# Nanobody design against an AsnC family transcriptional regulator

A leucine on one helix of the target, a bacterial AsnC family transcriptional regulator, meets three parts of the starting nanobody: the framework, CDR1 and CDR3. That helix and a neighbouring strand form most of the site. Every structure and binding effect described here is computed, not measured.

Target sequence: MKKTHLKILSILQTDGKASYAEIGKKVGLSTSSVQKAIKEMERENVVKGYKADINLEKLGFDLIALFLIKANGPHIRRIVKSLKKDRSLEFVYEITGEYDIATMGKFRNRKTMNKKIKELLNDRNIESTNTSIVLSIEKEERNLDFLKEQ

Starting nanobody: QVQLVESGGGLVQAGGSLRLACIASGRTPSLYAMAWFRQAPGKEREFVAAIILSDGTTYYGESVKGRFTISRDNAKNTVYLQMNRLKPEDTAVYFCAAIAVQGFSPRDEENYAFWGQGTQVTVSS

Here is the predicted structure of the unmutated complex.
């Protein structure tokens, strides 16, 4: 990966609305060179897309549950397939250790959160769960420093 | 599937005793706390007693403190409510309930995701 491409990505990671000209000024490239670099990274799926960073708390999604899930035997794939379709879940990770899956749901009210808890505990592919409520979000951002080894 | 089944209700004279049991089945290791609530006809459901399954910490409603004792038998997945010195005002349907979220307050009815069918307790004067 070219250093200039990493610099462009660093800007886009925090300002996805930055113009090609603005990026070029910051990284020392022409507008056309920035455009070419970004289009290449889009084609190669390095830049997967552009999305608004939405404050879900302001939309009332302030009940947050962290779920650790232990699968019955060989059924992890079936559980993951079901969880990937659930739009209340922010991520689904297969993990090492006592539990097999970590996932996090955001809900507007206790009724919808309880419905999800019941779904998990009624799923015959699931052996057990450990559910915790998130008391506060201290950090939740995608702003990795991929220029660190410069 | 988590299921809660109550037993031990019935008719008893004032001053008497009853022992309720609630048997949990399904994903019981996922449960954090179990409790008893009660509801008399025409009244709101009332917290009676709760126990944290991992360490045995107990909680009681003010109207039953000193008279009722909640206990657990984790090997049988069962929670008991020993009710002594019963009064006519203890007459109600008694519901078993369970919390599946770590650290949720056991006194708050809204924290209970699982509920039993209830068992009738009638205390005659």
């Amino acid at each position: 990966m070219k250093k200039t491409h990493l610099k462009i990505l660093s800007i886009l990671q925090t300002d996805g609305k930055a113009s090609y000209a603005e990026i070029g000024k910051k990284v020392g490239l022409s507008t056309s060179s920035v455009q070419k670099a970004i289009k290449e990274m889009e084609r190669e799926n390095v830049v997967k897309g552009y999305k608004a960073d939405i404050n879900l708390e302001k939309l009332g999604f302030d009940l947050i549950a962290l779920f650790l899930i232990k699968a019955n035997g060989p059924h992890i794939r079936r559980i993951v397939k079901s969880l990937k379709k659930d739009r209340s879940l922010e991520f689904v990770y297969e993990i090492t250790g006592e539990y097999d899956i970590a996932t996090m749901g955001k809900f507007r009210n206790r009724k919808t959160m309880n419905k999800k808890i019941k779904e998990l505990l009624n799923d015959r592919n699931i052996e057990s769960t450990n559910t915790s409520i998130v008391l506060s979000i201290e950090k939740e951002e995608r702003n990795l420093d991929f220029l660190k080894e410069q | 599937q988590v299921q809660l089944v109550e037993s031990g209700g019935g008719l008893v004279q004032a001053g008497g005793s009853l022992r309720l049991a609630c048997i949990a089945s399904g994903r019981t290791p996922s449960l954090y706390a179990m409790a008893w609530f009660r509801q008399a006809p025409g009244k709101e459901r009332e917290f009676v007693a709760a126990i944290i399954l991992s360490d045995g910490t107990t909680y009681y409603g003010e109207s039953v403190k000193g008279r009722f004792t909640i206990s657990r038998d984790n090997a049988k997945n069962t929670v008991y409510l020993q009710m002594n010195r019963l009064k006519p005002e203890d007459t109600a349907v008694y519901f078993c309930a369970a919390i599946a979220v770590q650290g949720f307050s056991p006194r708050d009815e809204e924290n209970y995701a699982f509920w039993g069918q209830g068992t009738q307790v009638t205390v005659s004067s």

Numbering is sequential along each chain and follows no antibody scheme; the leucine is target L121. Mutations are always in the nanobody, and each round starts from the incumbent, the best design so far.

## Round 1: R27N/V101A

In CDR1, R27 lies against target L121 and E127 and hydrogen-bonds to the backbone of target D123, R124 and I126. In CDR3, V101 touches target T131 and S132.

The modelled interface after R27N/V101A is plausibly more stable, and this design becomes the incumbent. N27 keeps target L121 and the I126 bond, A101 touches target T131 and I133, and binder V2 and Q102 gain hydrogen bonds. Shorter side chains may let both loops settle better.

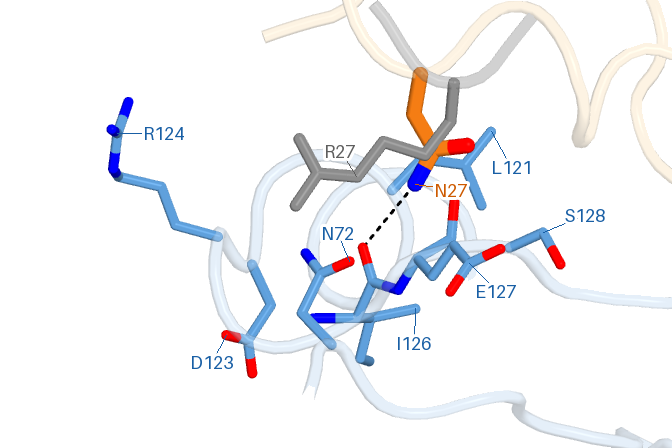
R27N near target L121, R124 and I126, with the old side chain gray, the new one orange and target residues blue. The close-ups each come from a single predicted structure, whose polar contacts are dashed; the discussion ignores those that don't recur across predictions.

## Round 2: N27I/Q102S

N27 bonds to the backbone of target I126. In CDR3, Q102 bonds to target N130 and pairs backbone to backbone with target T131.

The predicted effect on binding, judged against the incumbent, is a reduction. I27 still touches target L121 and S102 keeps the backbone pairing, but the bonds to target I126 and N130 disappear. Isoleucine has no polar side chain, and serine is probably too short.

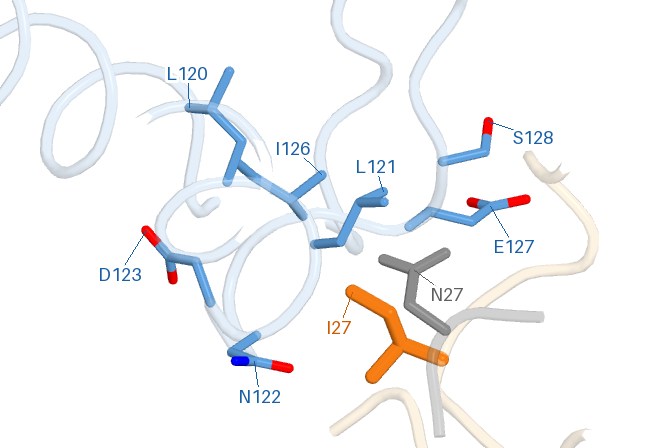
N27I near target L121, I126 and E127.

## Round 3: L31F/F104L

L31 in CDR1 only grazes target L121, while F104 in CDR3 rests on target L63, M113 and I133.

Once L31F/F104L is made, the computed interaction is strengthened, and both mutations carry forward. F31 now sits against target L121, whereas L104 retains only target I133 and binder Q102 loses its bond to target N130. Better hydrophobic cover of target L121 may outweigh these losses, though neither mutation is tested alone.

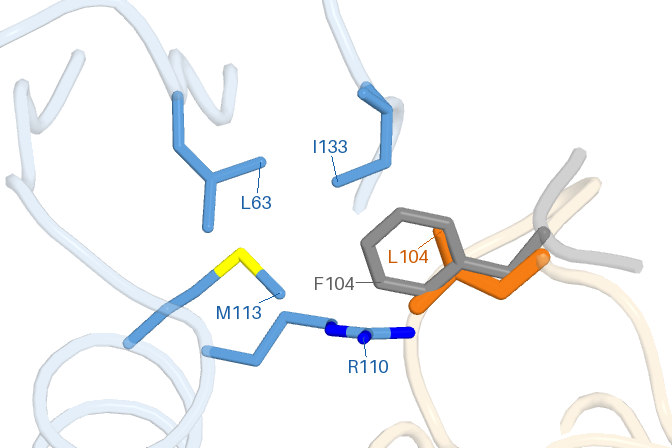
F104L near target L63, M113 and I133.

## Round 4: A100S/L104S

A100 in CDR3 brushes target I117, L121 and T131, and L104 leans on target I133.

The A100S/L104S variant is dropped, as it is predicted to bind far worse. No reliable bound arrangement emerges, so contacts cannot be read. Two hydroxyl groups plausibly suit this largely hydrophobic patch poorly.

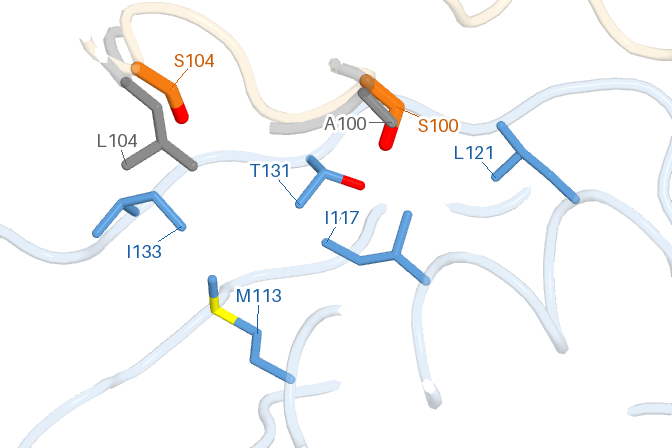
A100S/L104S near target I117, L121, T131 and I133.

## Round 5: N27Y/Q102Y

N27 touches target L121 and bonds to the backbone of target I126 and E127. Q102 lies along target T131, with their backbones paired.

The N27Y/Q102Y mutant is expected to bind far less avidly than the incumbent. It cannot be placed on the target with confidence; perhaps bulky rings do not fit where the amides approach the target backbone.

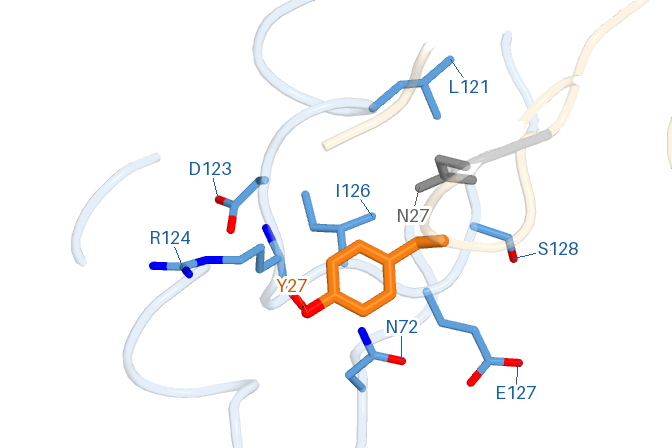
N27Y near target L121, I126 and E127.

## Round 6: Q102L/L104F

Q102 contacts target T131, and L104, which here reverts to phenylalanine, contacts target I133.

After Q102L/L104F, the modelled interface is plausibly far less stable. L102 preserves the contacts with target T131 and F104 adds target M113, but binder F31 comes away from target L121. The nanobody may sit differently, although the local contacts do not explain so large a drop.

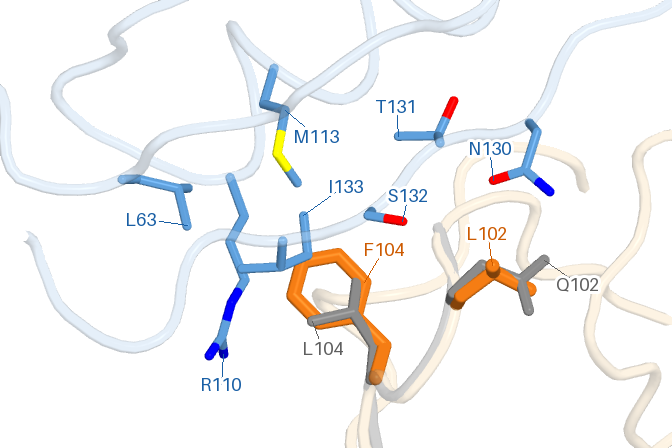
Q102L/L104F near target M113, T131 and I133.

## Round 7: L104Y/Y112Q

L104 rests on target I133, while Y112 in CDR3 only skims target N114.

The computed effect on binding is a large reduction. Y104 reaches target R110, M113 and I133, and Q112 stays peripheral. Binder S30 loses a hydrogen bond to target T129, and binder A101 and A113 each lose some packing. The larger ring may gain its contacts at the expense of the wider fit.

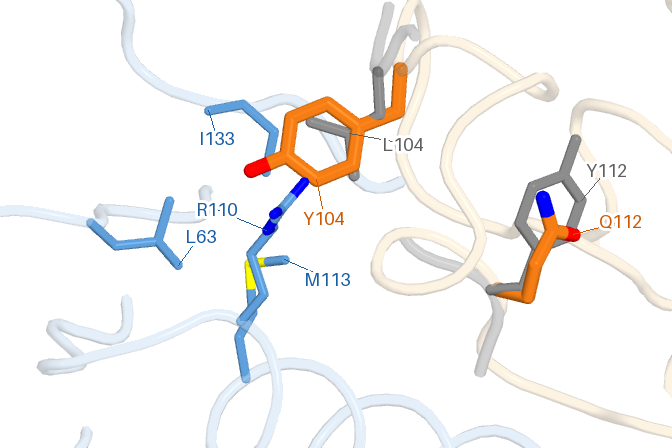
L104Y/Y112Q, with target R110, M113 and I133.

## Round 8: F31Y/Y112W

F31 lies against target L121, and Y112 makes marginal contact with target N114.

With F31Y/Y112W in place, the predicted interaction is severely undermined, and no dependable complex is found. A hydroxyl beside the target leucine could be costly, as could the bulk of tryptophan; the two cannot be separated here.

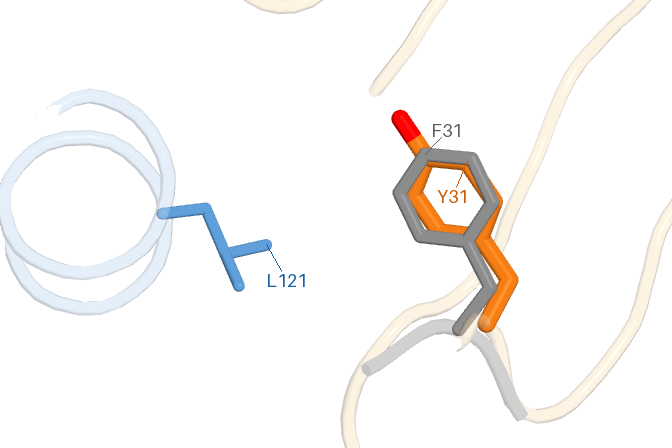
F31Y beside target L121.

## Round 9: A101G/A113I

Both alanines are in CDR3: A101 touches target T131 and I133, and A113 touches target N114.

The A101G/A113I variant is predicted to bind worse and is set aside. G101 hardly reaches target T131. I113 spreads over target N114, I117 and K118, but binder F114 loses target I117 and binder D108 loses its salt bridge to target R110. Isoleucine may crowd its neighbours, while glycine may loosen the loop.

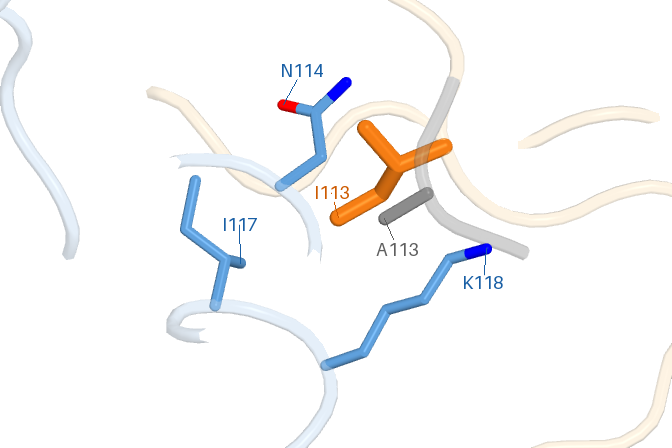
A113I near target N114, I117 and K118.

## Round 10: N27T/N111V

N27 bonds to the backbone of target I126 and E127, and N111 in CDR3 bonds to target R110.

The N27T/N111V mutant should, by prediction, bind far less avidly than the incumbent. Its position on the target is unresolved. Lost hydrogen bonds are a plausible cause, since threonine has less reach and valine's side chain can form none.

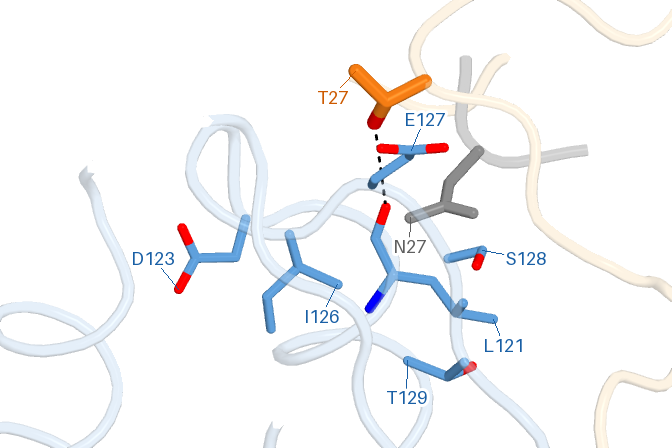
N27T near target L121, I126 and E127.

## Round 11: I52T/I99M

Neither I52 in CDR2 nor I99 in CDR3 has a persistent contact with the target.

The modelled interface after I52T/I99M is plausibly far more stable, making this the new incumbent. T52 and M99 also lack lasting target contacts. However, binder Q102 gains hydrogen bonds to target N130 and the T131 backbone, and binder A113 reaches target I117, while some packing on target T131 is lost. The benefit is probably indirect, perhaps through the shape of CDR3.

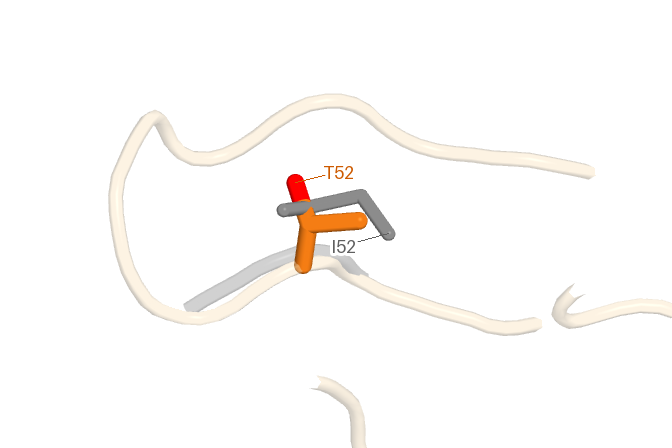
I52T, with no target residue near enough to draw.

## Round 12: A101V/F114M

A101 touches target I133, and F114 in CDR3 spans target I117, K118 and L121.

Against the incumbent, the predicted effect on binding is a large reduction. V101 adds target T131, but M114 misses target I117. Binder S30 and F31 both leave target L121, although binder A100 now meets it. A flexible methionine may organise this hydrophobic cluster less well than a flat ring.

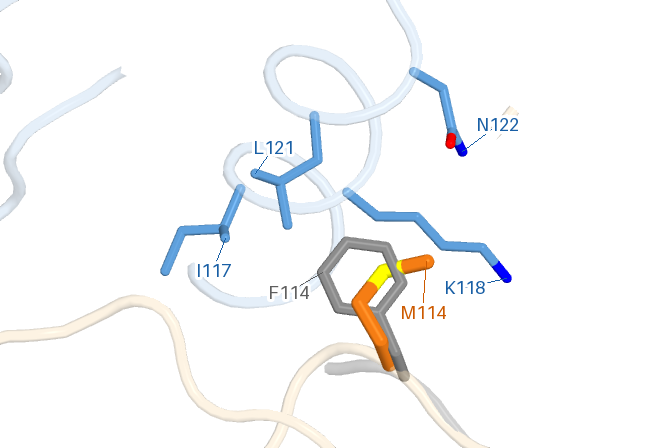
F114M near target I117, K118 and L121.

## Round 13: N27R/E110Y

N27 touches target L121 and bonds to the I126 backbone. Binder E110, in CDR3, forms a salt bridge with target R110.

Once N27R/E110Y is made, the computed interaction is weakened. R27 trades the asparagine's contacts for a bond to the backbone of target R124. Y110 still lies against target R110 but cannot pair with its charge, which likely contributes to the loss.

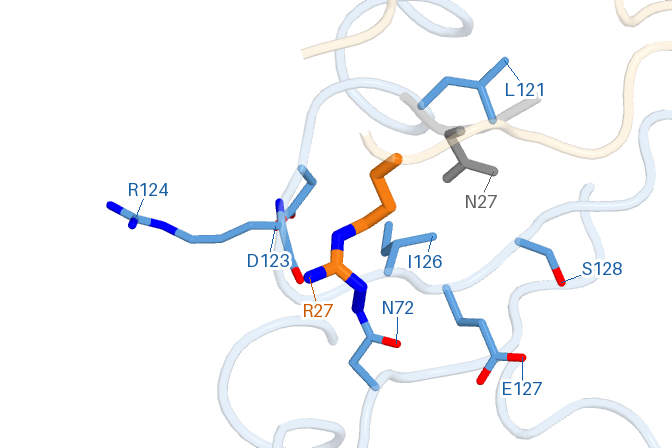
N27R near target L121, R124 and I126.

## Round 14: N27R/Q102K

N27 contacts target L121 and I126, while Q102 bonds to target N130 and the T131 backbone.

The N27R/Q102K variant is dropped, with weaker binding predicted. R27 recovers its original backbone bonds, and K102 bonds to target N130 and pairs with the backbone of target T131 and I133. Glutamine's side-chain bond to target T131 is gone, and binder A113 loses target I117. These mixed changes do not clearly explain the result.

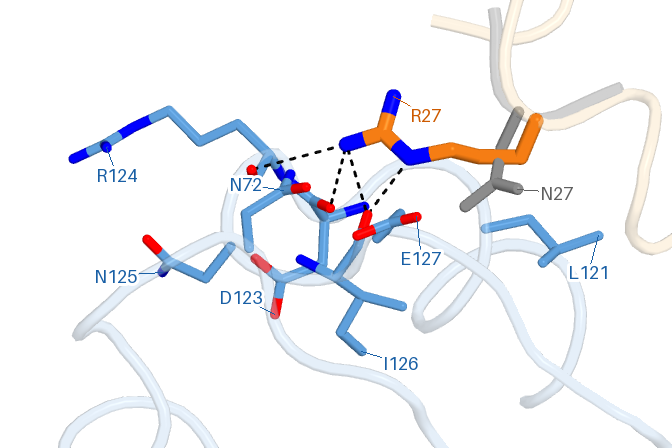
N27R near target L121, D123, R124 and I126.

## Round 15: L104F/N111S

L104 sits on target I133, and N111 hydrogen-bonds to target R110.

The L104F/N111S mutant is expected to bind much less avidly than the incumbent. S111 keeps the bond, F104 adds target L63, R110 and M113, and binder Y32 gains bonds to the target strand. Yet binder E110 loses its salt bridge, and binder S30 and Q102 each lose a strand contact. The ring may again disturb the surrounding fit.

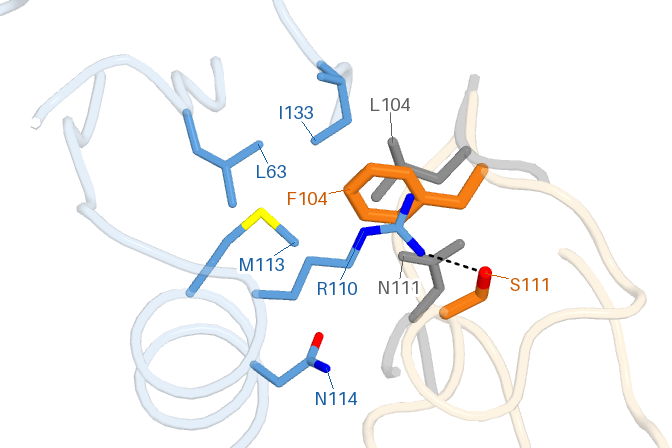
L104F/N111S near target L63, R110, M113 and I133.

## The best design

The round 11 design is the best overall. It carries R27N/L31F/I52T/I99M/V101A/F104L, has a confidently modelled interface, and is predicted to bind far better than the starting nanobody.

Final sequence: QVQLVESGGGLVQAGGSLRLACIASGNTPSFYAMAWFRQAPGKEREFVAAITLSDGTTYYGESVKGRFTISRDNAKNTVYLQMNRLKPEDTAVYFCAAMAAQGLSPRDEENYAFWGQGTQVTVSS

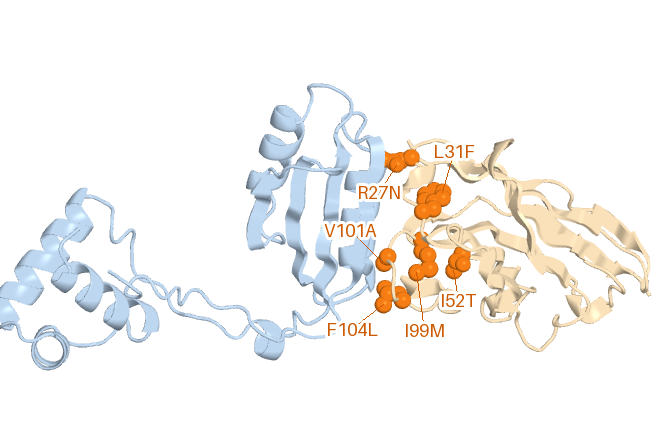
The final complex, with the target pale blue, the nanobody pale orange and side chains that differ from the start as orange spheres.

## What this target wants from a binder

Mutations come in pairs throughout, so preferences at single positions are inferences. On the helix, the predictions favor hydrophobic cover of target I117 and L121, supplied by binder F31, F114 and a small A113. Target R110 calls for acidic and polar partners, here binder D108, E110 and N111.

Along the strand and adjoining loop, they favor hydrogen bonding: binder N27 to target I126, binder S30 to target T129, and binder Q102 to target N130 and T131. Compact, nonpolar binder A101 and L104 suit target I133, and the T52/M99 pair appears to help from outside the interface.

The predictions argue against removing the nanobody's charge pairs with target R110, replacing its amides at 27, 102 and 111, or adding hydroxyls at 31, 100 and 104. An aromatic ring at binder position 104 also looks best avoided: it touches more of the target, yet every variant that reintroduces one is predicted to bind far worse.